# Substitutions in a minibinder against the ribosomal processing protease Prp

The starting design was a 79-residue helical minibinder that laid its first and third helices against a largely helical face of Prp, a ribosomal processing cysteine protease from Bacillota. All structures were computer models, and effects on binding were predicted from those models rather than measured.

Target sequence: MVSILIKRDLSGLLCGFTCSGHADYSDKGFDIVCSGISALTQTTLLALNQLVDLELQVEAEPKTGFLDCKWSPDDPLKQAQADLLVGAMRLGLSEIQKLYPKNLKLLEVEV

Starting design: SKFSFDDFFPFDDEEMKEALMSFIKALKKEIKEDYGNNDYDDEFDEMEEKVKSSSDDDSAAELFITALEVFKIFFKAFS

Co-folded model of the target and the binder:
């Protein structure tokens, strides 16, 4: 199971997300779930970095399926752009969770 | 023990292209093998070519849009 935590600060502003776990055990169903989550999260990270120019702090451990991405509140325009991109990622992940509820768990947490 | 984005970006355009390409190929295989359906082969070939031909500073936007197109097919086929 992959767990994804969408993080908000105490003001309610999106400030990061964390992915942990593995969906991949060489089974066909797990391969598409793992690769879909990876594609969605990685394209979102790239867009936050290169399209929004958001200052990201990224920690990754590929062997354990761990990825942590976080940012501090910044320019209100950059924050609004980040909210939109992360919102799109959340919608996609929510649909994956509906199709594969045993393989993906999507949560929101306050940090 | 962890790296920060300021010191190192954990993936670049090529690593992201590989992740997206892997998803396209996994999706194409799943649709064909489990449903016996080739209805999306032309769309997949187009998207694969867009990923391969994406080549520089503009690649983030092109790859993001391509990813949305791939997910549109994924959800349409499995809904």

On binder helix 1, Met16 met target Gln42, Thr43 and Leu46, and Phe23 covered target Ile32, Ser35, Gly36 and Ala39. On helix 3, Phe64 lay against target Thr43, Ala47 and Leu85, and Phe71 against target Gly36 and Leu40. Binder Phe74, Phe75 and Phe78 lined the target helix running through Gly92 and Leu99. Each design below was made from, and compared with, the working design, meaning the best so far.

## Phe23Arg + Phe74Tyr + Phe75His + Phe78Trp

Binder Phe23 had covered the target surface around Gly36, while the other three rings lay along target Gly92 to Leu99. This design was expected to be a weaker binder and was set aside. It could not be placed reliably on the target. Arginine may have suited the mostly nonpolar patch poorly, although its effect was not isolated.

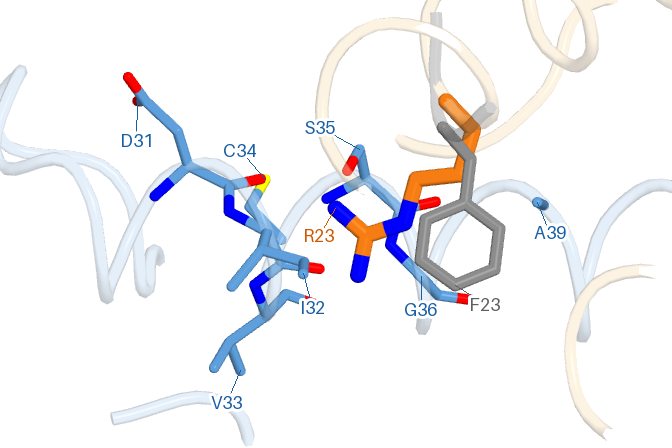
Phe23Arg overlaid on the earlier pose, with the old side chain gray, the new one orange, and target residues including Ile32, Gly36 and Ala39 blue. The close-ups each come from a single predicted structure, whose polar contacts are dashed; only those that persist from model to model count as bonds in the text.

## Met16His + Ala60Tyr + Phe71Trp + Phe74Glu

Binder Met16 and Ala60 had shared target Leu46, Phe71 had touched target Gly36 and Leu40, and Phe74 target Ile96 and Leu99. Predicted affinity was lower, so the starting design stayed. No dependable bound arrangement emerged; crowding by larger rings and a charge beside hydrophobic residues were both possible causes.

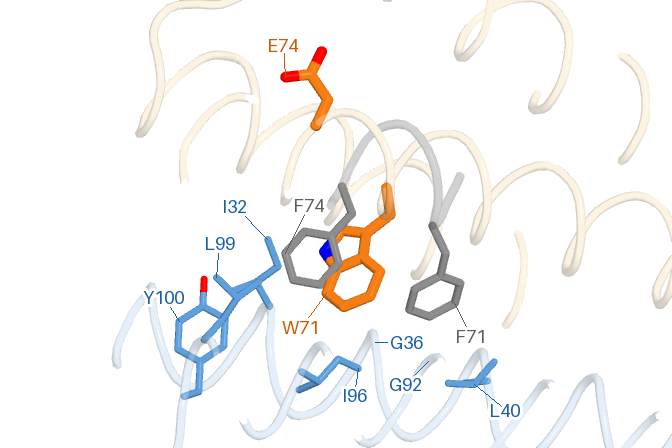
Phe71Trp and Phe74Glu overlaid on the earlier pose, near target Gly36, Leu40, Ile96 and Leu99.

## Asp6Arg + Asp13Phe + Ala19Ser + Ala60Gly

Binder Asp6 had no consistent partner, Asp13 and Ala19 only grazed the target, and Ala60 rested on target Leu46 and Gln50. Predicted affinity was essentially unchanged, and the design was not adopted. Phe13 reached target Leu46, Ser19 hydrogen-bonded to target Ser38, and the Gly60 backbone to target Gln50. These new contacts apparently brought no net gain.

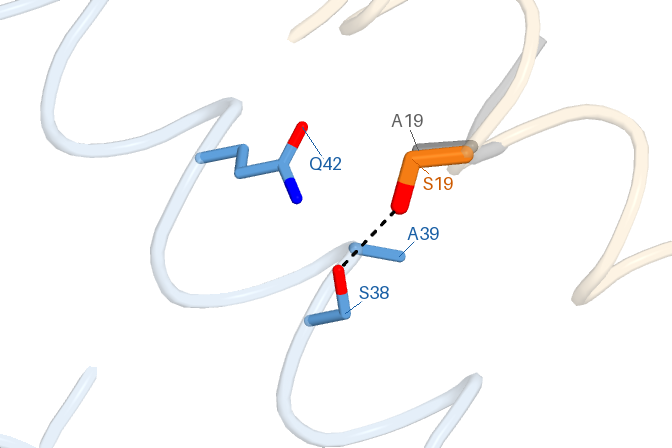
Ala19Ser beside target Ser38, Ala39 and Gln42.

## Phe9Trp + Leu20Phe + Leu63Ala + Phe75Ala

Binder Phe75 had engaged target Gly92, Glu95 and Ile96, Leu20 had brushed target Ala39, and Phe9 and Leu63 lacked lasting contacts. The predicted effect was negative, and the set was dropped. The binding position became uncertain. Trimming two large side chains to alanine may have cost both interface and internal packing.

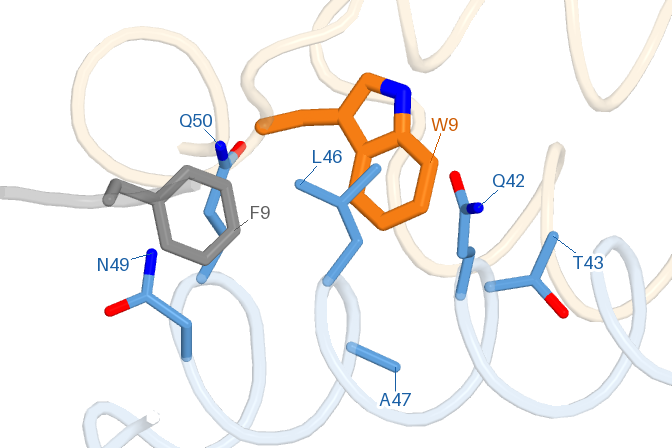
Phe9Trp overlaid on the earlier pose, near target Gln42, Leu46 and Asn49.

## Phe23Arg + Phe64Ile

Binder Phe23 had lain over target Gly36 and its neighbours, and Phe64 against target Thr43, Ala47 and Leu85. The pair was predicted to weaken binding and was discarded. No trustworthy complex resulted. Flat rings plausibly covered these small target residues better than a charged or branched side chain could.

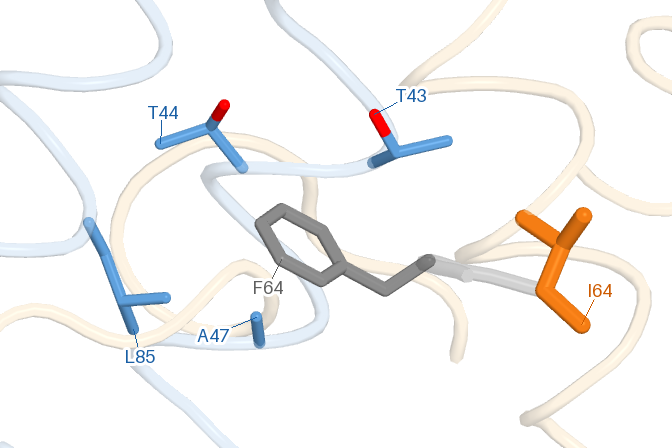
Phe64Ile overlaid on the earlier pose, near target Thr43, Ala47 and Leu85.

## Phe5Leu + Leu20Pro + Phe74His + Phe75Ala

Binder Phe5 and Leu20 had made little or no contact, whereas Phe74 and Phe75 both met target Ile96. A weaker binder was expected, leaving the working design unchanged. The model gave no clear placement. Proline could have disrupted helix 1, and replacing both neighbouring phenylalanines removed hydrophobic surface.

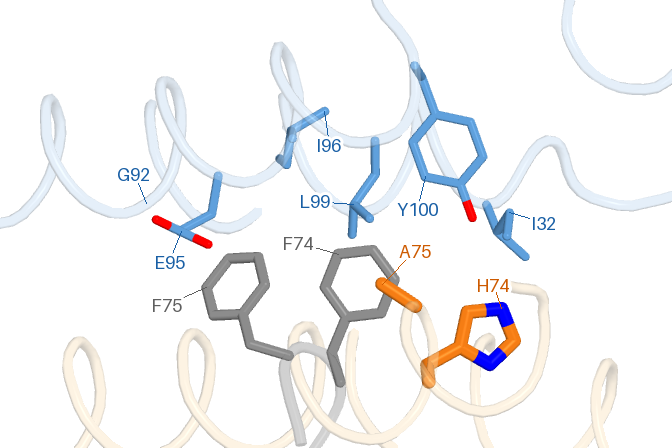
Phe74His and Phe75Ala near target Gly92, Glu95, Ile96 and Leu99.

## Phe64Tyr

Binder Phe64 had sat against target Thr43, Ala47 and Leu85. Tyrosine was predicted to strengthen binding, and this became the working design. The ring kept the same partners, while binder Glu30 gained contact with target Tyr25, and binder Phe78 with target Ile32. The hydroxyl may have suited this partly polar site, although no hydrogen bond from it was identified.

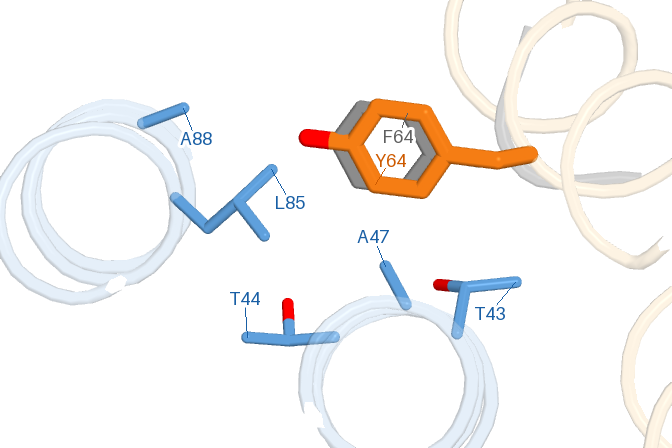
Phe64Tyr among target Thr43, Thr44, Ala47 and Leu85.

## Leu20Val

Binder Leu20, in helix 1, had only skimmed target Ala39. Predicted affinity was much lower, and leucine was retained. The variant had no well-defined bound position. So slight a contact did not explain the loss; the shorter, β-branched valine may have destabilized the helix or the binder's core.

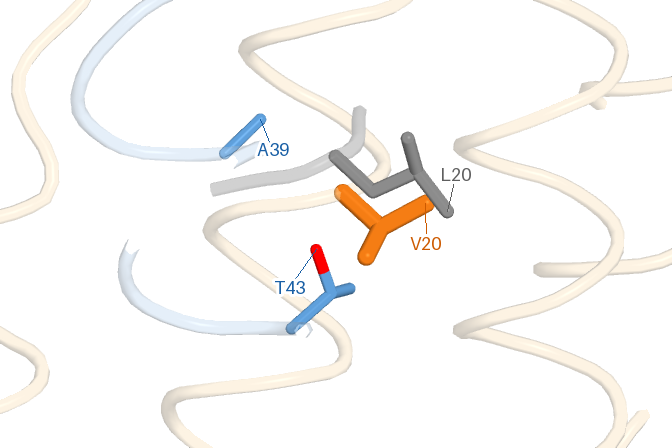
Leu20Val overlaid on the earlier pose, near target Ala39 and Thr43.

## Ser1Glu + Phe75Met

Binder Ser1 had grazed target Glu59, and Phe75 had contacted target Gly92, Glu95 and Ile96. The predicted effect was neutral, and neither substitution was kept. Met75 held only target Glu95, while binder Phe71 exchanged target Gly36 and Ala39 for Gly92 and Glu95, perhaps compensating for the missing ring.

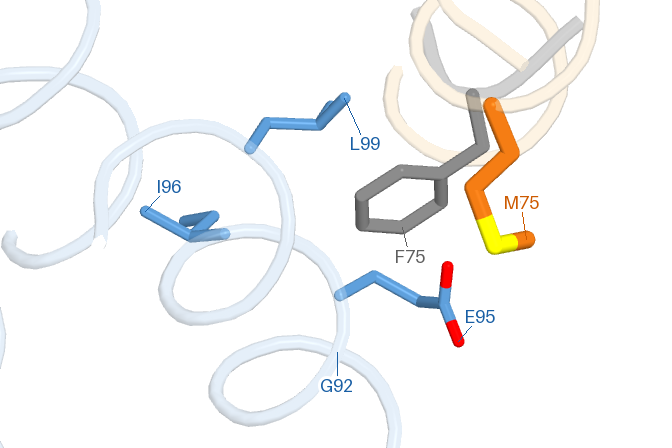
Phe75Met beside target Gly92, Glu95 and Ile96.

## Phe3Glu + Phe9Leu + Tyr64Phe + Phe75Leu

Binder Phe3 and Phe9 had touched target Glu59 and Val58, respectively; Tyr64 lay by target Ala47, and Phe75 by target Ile96. The combination was predicted to weaken binding and was rejected. Its placement was unreliable. Undoing the favorable tyrosine substitution probably contributed.

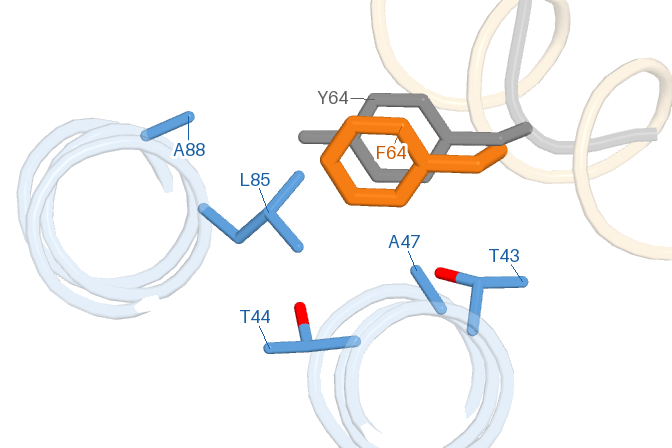
Tyr64Phe near target Thr43, Ala47 and Leu85.

## Phe9Asn + Met16Ala + Val51Ala + Ala60Gly

Binder Phe9 had met target Val58, Met16 target Thr43 and Leu46, and Ala60 target Leu46 and Gln50; Val51, in helix 2, had no regular partner. This design was expected to be a much stronger binder and became the working design.

The binder shifted. Its Ala16 fitted against target Gln42, Thr43 and Leu46, and its Gly60 backbone hydrogen-bonded to target Gln50. Binder Asn9 disengaged and Pro10 reached target Leu45 and Val58, while contacts of binder Glu30 with target Tyr25 and binder Phe78 with target Leu99 lapsed. A smaller residue 16 may have let helix 1 settle closer, but no substitution was isolated, and Ala60Gly had already appeared in a neutral set.

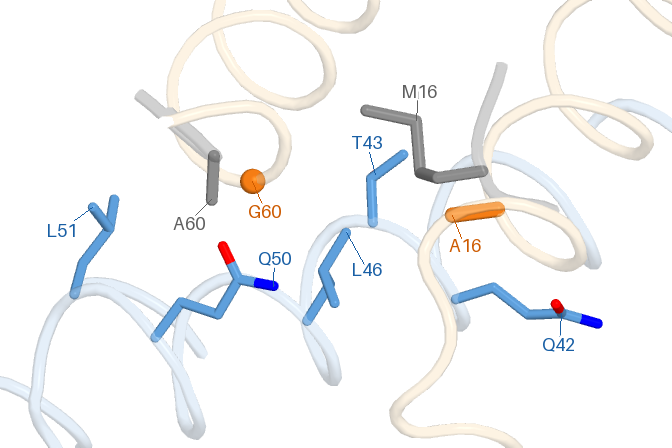
Met16Ala and Ala60Gly near target Gln42, Thr43, Leu46 and Gln50.

## Ala26Ser

Binder Ala26, in helix 1, had nestled against target Phe30 and Ile32. The predicted effect was strongly negative, so alanine stayed. No credible bound model was obtained. The hydroxyl was probably costly to bury in this nonpolar spot, and serine also favors helices less than alanine does.

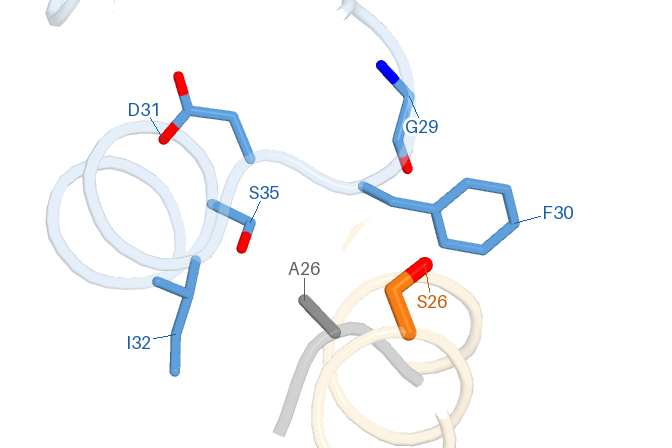
Ala26Ser overlaid on the earlier pose, near target Phe30 and Ile32.

## Phe5Lys + Ala61Val

Binder Phe5 had lacked a stable contact, and Ala61, in helix 3, had rested on target Leu51. Predicted affinity was higher, and both substitutions were carried forward. Lys5 lightly touched target Pro62 and Lys63, as Val61 did target Gln50 and Leu51. Binder Glu30 regained its hydrogen bond to target Tyr25 and Phe78 returned to target Leu99, although Phe75 left target Gly92. The faint local contacts did not explain the gain, which may have come from reseating elsewhere.

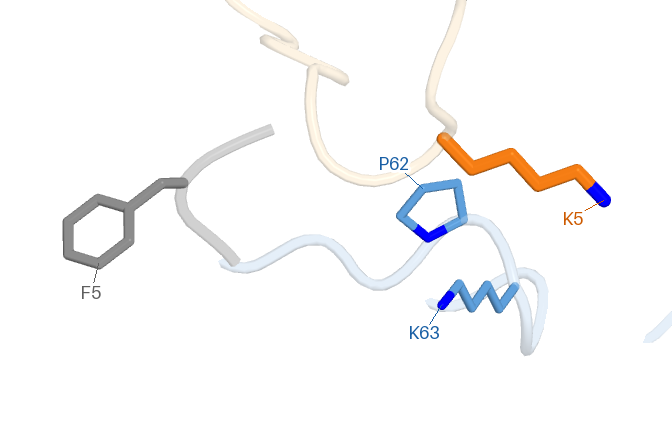
Phe5Lys near target Pro62 and Lys63, with the old binder overlaid on the new pose.

## Phe8Gln + Asp13Phe + Glu15Asn + Met21Leu

Binder Phe8 had contacted target Gln42, Ala60 and Pro62. Asp13 had brushed target Leu46, Glu15 target Gln42, and Met21 had no persistent partner. The predicted effect was positive, and all four entered the working design. Gln8 came away, Phe13 leaned on target Leu46, and Asn15 and Leu21 remained peripheral. Covering leucine with a ring may have helped, but Asp13Phe had also belonged to a neutral set, so the credit was unclear.

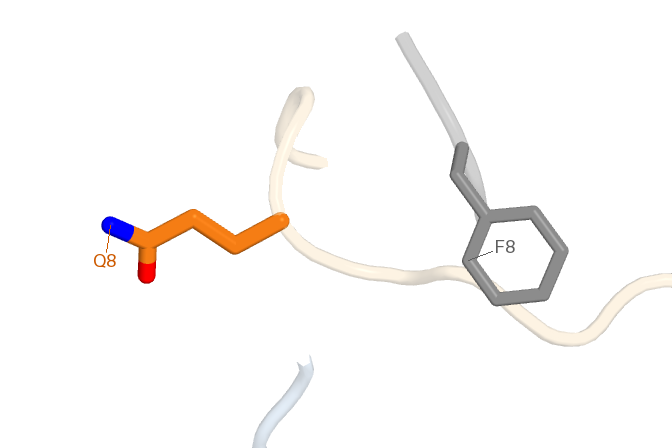
Phe8Gln, with the old binder overlaid on the new pose and no target residue near enough to draw.

## Phe3Tyr + Pro10Val + Tyr64Leu + Ser79Gln

Binder Phe3 had touched target Leu56, Pro10 target Val58 and Ala60, and Tyr64 target Thr43, Ala47 and Leu85; Ser79 grazed target Leu99. The design was expected to be a weaker binder and was not kept. Val10 and Gln79 preserved their contacts, but Tyr3 detached, and Leu64 traded target Leu85 for Leu46 and Leu51. Leucine may have lacked the ring's reach.

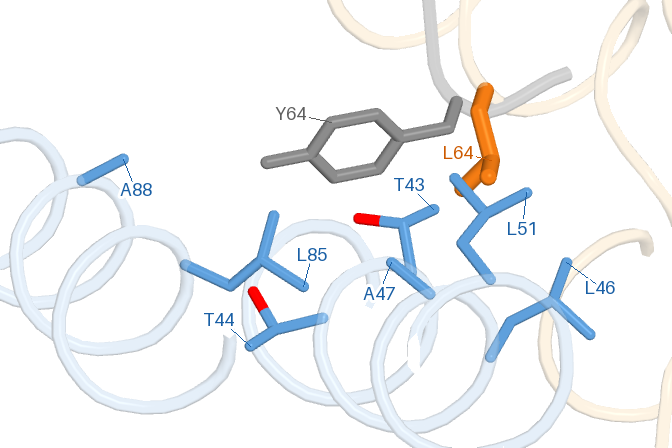
Tyr64Leu among target Thr43, Leu46, Ala47, Leu51 and Leu85.

## Phe11Leu + Ala19Tyr + Phe71Met + Phe74Val

Binder Phe11 had met target Leu45 and Val58, Ala19 target Ser38 and Gln42, Phe71 target Gly36, Ala39 and Leu40, and Phe74 target Leu99. These substitutions were predicted to weaken binding greatly and were dropped. Leu11 exchanged target Val58 for Asn49, Tyr19 added target Ala39, Met71 lay on target Leu40 and Gly92, and Val74 scarcely reached target Leu99. Binder Ala16 lost target Thr43 and Leu46, suggesting that the bulky tyrosine lifted helix 1, though the three lost rings could equally have mattered.

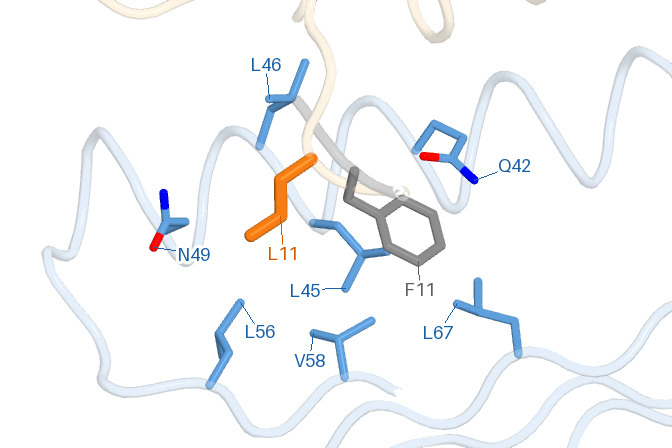
Phe11Leu near target Leu45, Asn49 and Val58.

## Phe3Asp + Phe11Glu + Ala19Glu + Leu27Met

Binder Phe3 and Phe11 had together covered target Leu45, Leu56 and Val58; Ala19 faced target Ser38 and Gln42, and Leu27 skimmed target Ile32. Predicted affinity was lower, and the working design stood. Glu19 contacted target Ser38 and Ala39, and Met27 target Ile32, but Asp3 and Glu11 disengaged and binder Pro10 lost its partners. The carboxylates probably drew the loop away from this hydrophobic patch.

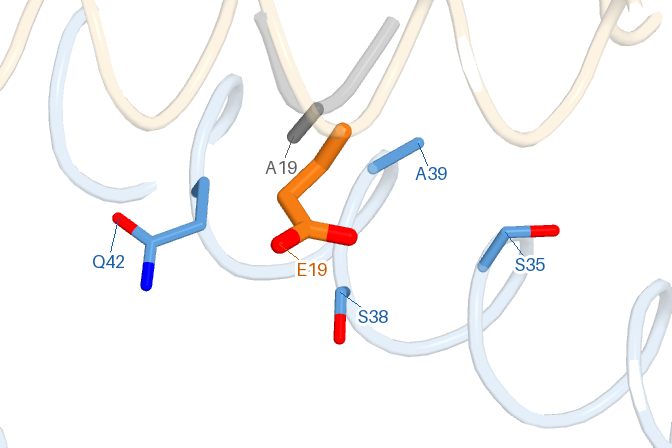
Ala19Glu beside target Ser38, Ala39 and Gln42.

## The final design and what the predictions favored

The best design combined Phe5Lys + Phe8Gln + Phe9Asn + Asp13Phe + Glu15Asn + Met16Ala + Met21Leu + Val51Ala + Ala60Gly + Ala61Val + Phe64Tyr. Its predicted affinity was much higher than that of the starting design. Its interface was modelled with confidence and included a salt bridge from binder Lys2 to target Asp53.

Final design: SKFSKDDQNPFDFENAKEALLSFIKALKKEIKEDYGNNDYDDEFDEMEEKAKSSSDDDSGVELYITALEVFKIFFKAFS

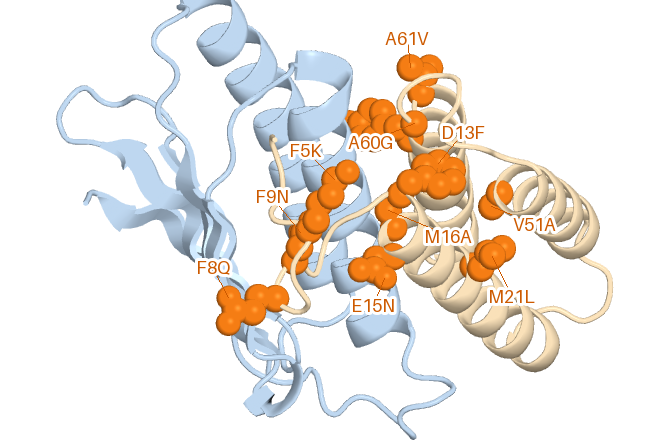
The final complex, with the target pale blue, the binder pale orange, and side chains that differ from the start as orange spheres.

The predictions favored aromatic side chains over the target's helices: binder Phe23 and Phe71 around target Gly36 and Ala39, Phe74 and Phe75 along target Gly92 to Leu99, and Tyr64 against target Thr43, Ala47 and Leu85. Of these, only the tyrosine was tested alone, and methionine was tolerated at position 75 in one pair. Hydrophobic binder Phe3, Pro10 and Phe11 appeared to suit target Leu45, Leu56 and Val58.

Where helix 1 approached the target closely, the favored designs had small residues, with alanine at binder positions 16, 19 and 26. The clearest substitutions to avoid were Ala26Ser, beside target Phe30 and Ile32, and Leu20Val, at a position that hardly touched the target. With less certainty, because they came in combinations, the predictions also disfavored charges at binder positions 3, 11, 23 and 74, large side chains at 19, and the removal of several interface rings at once.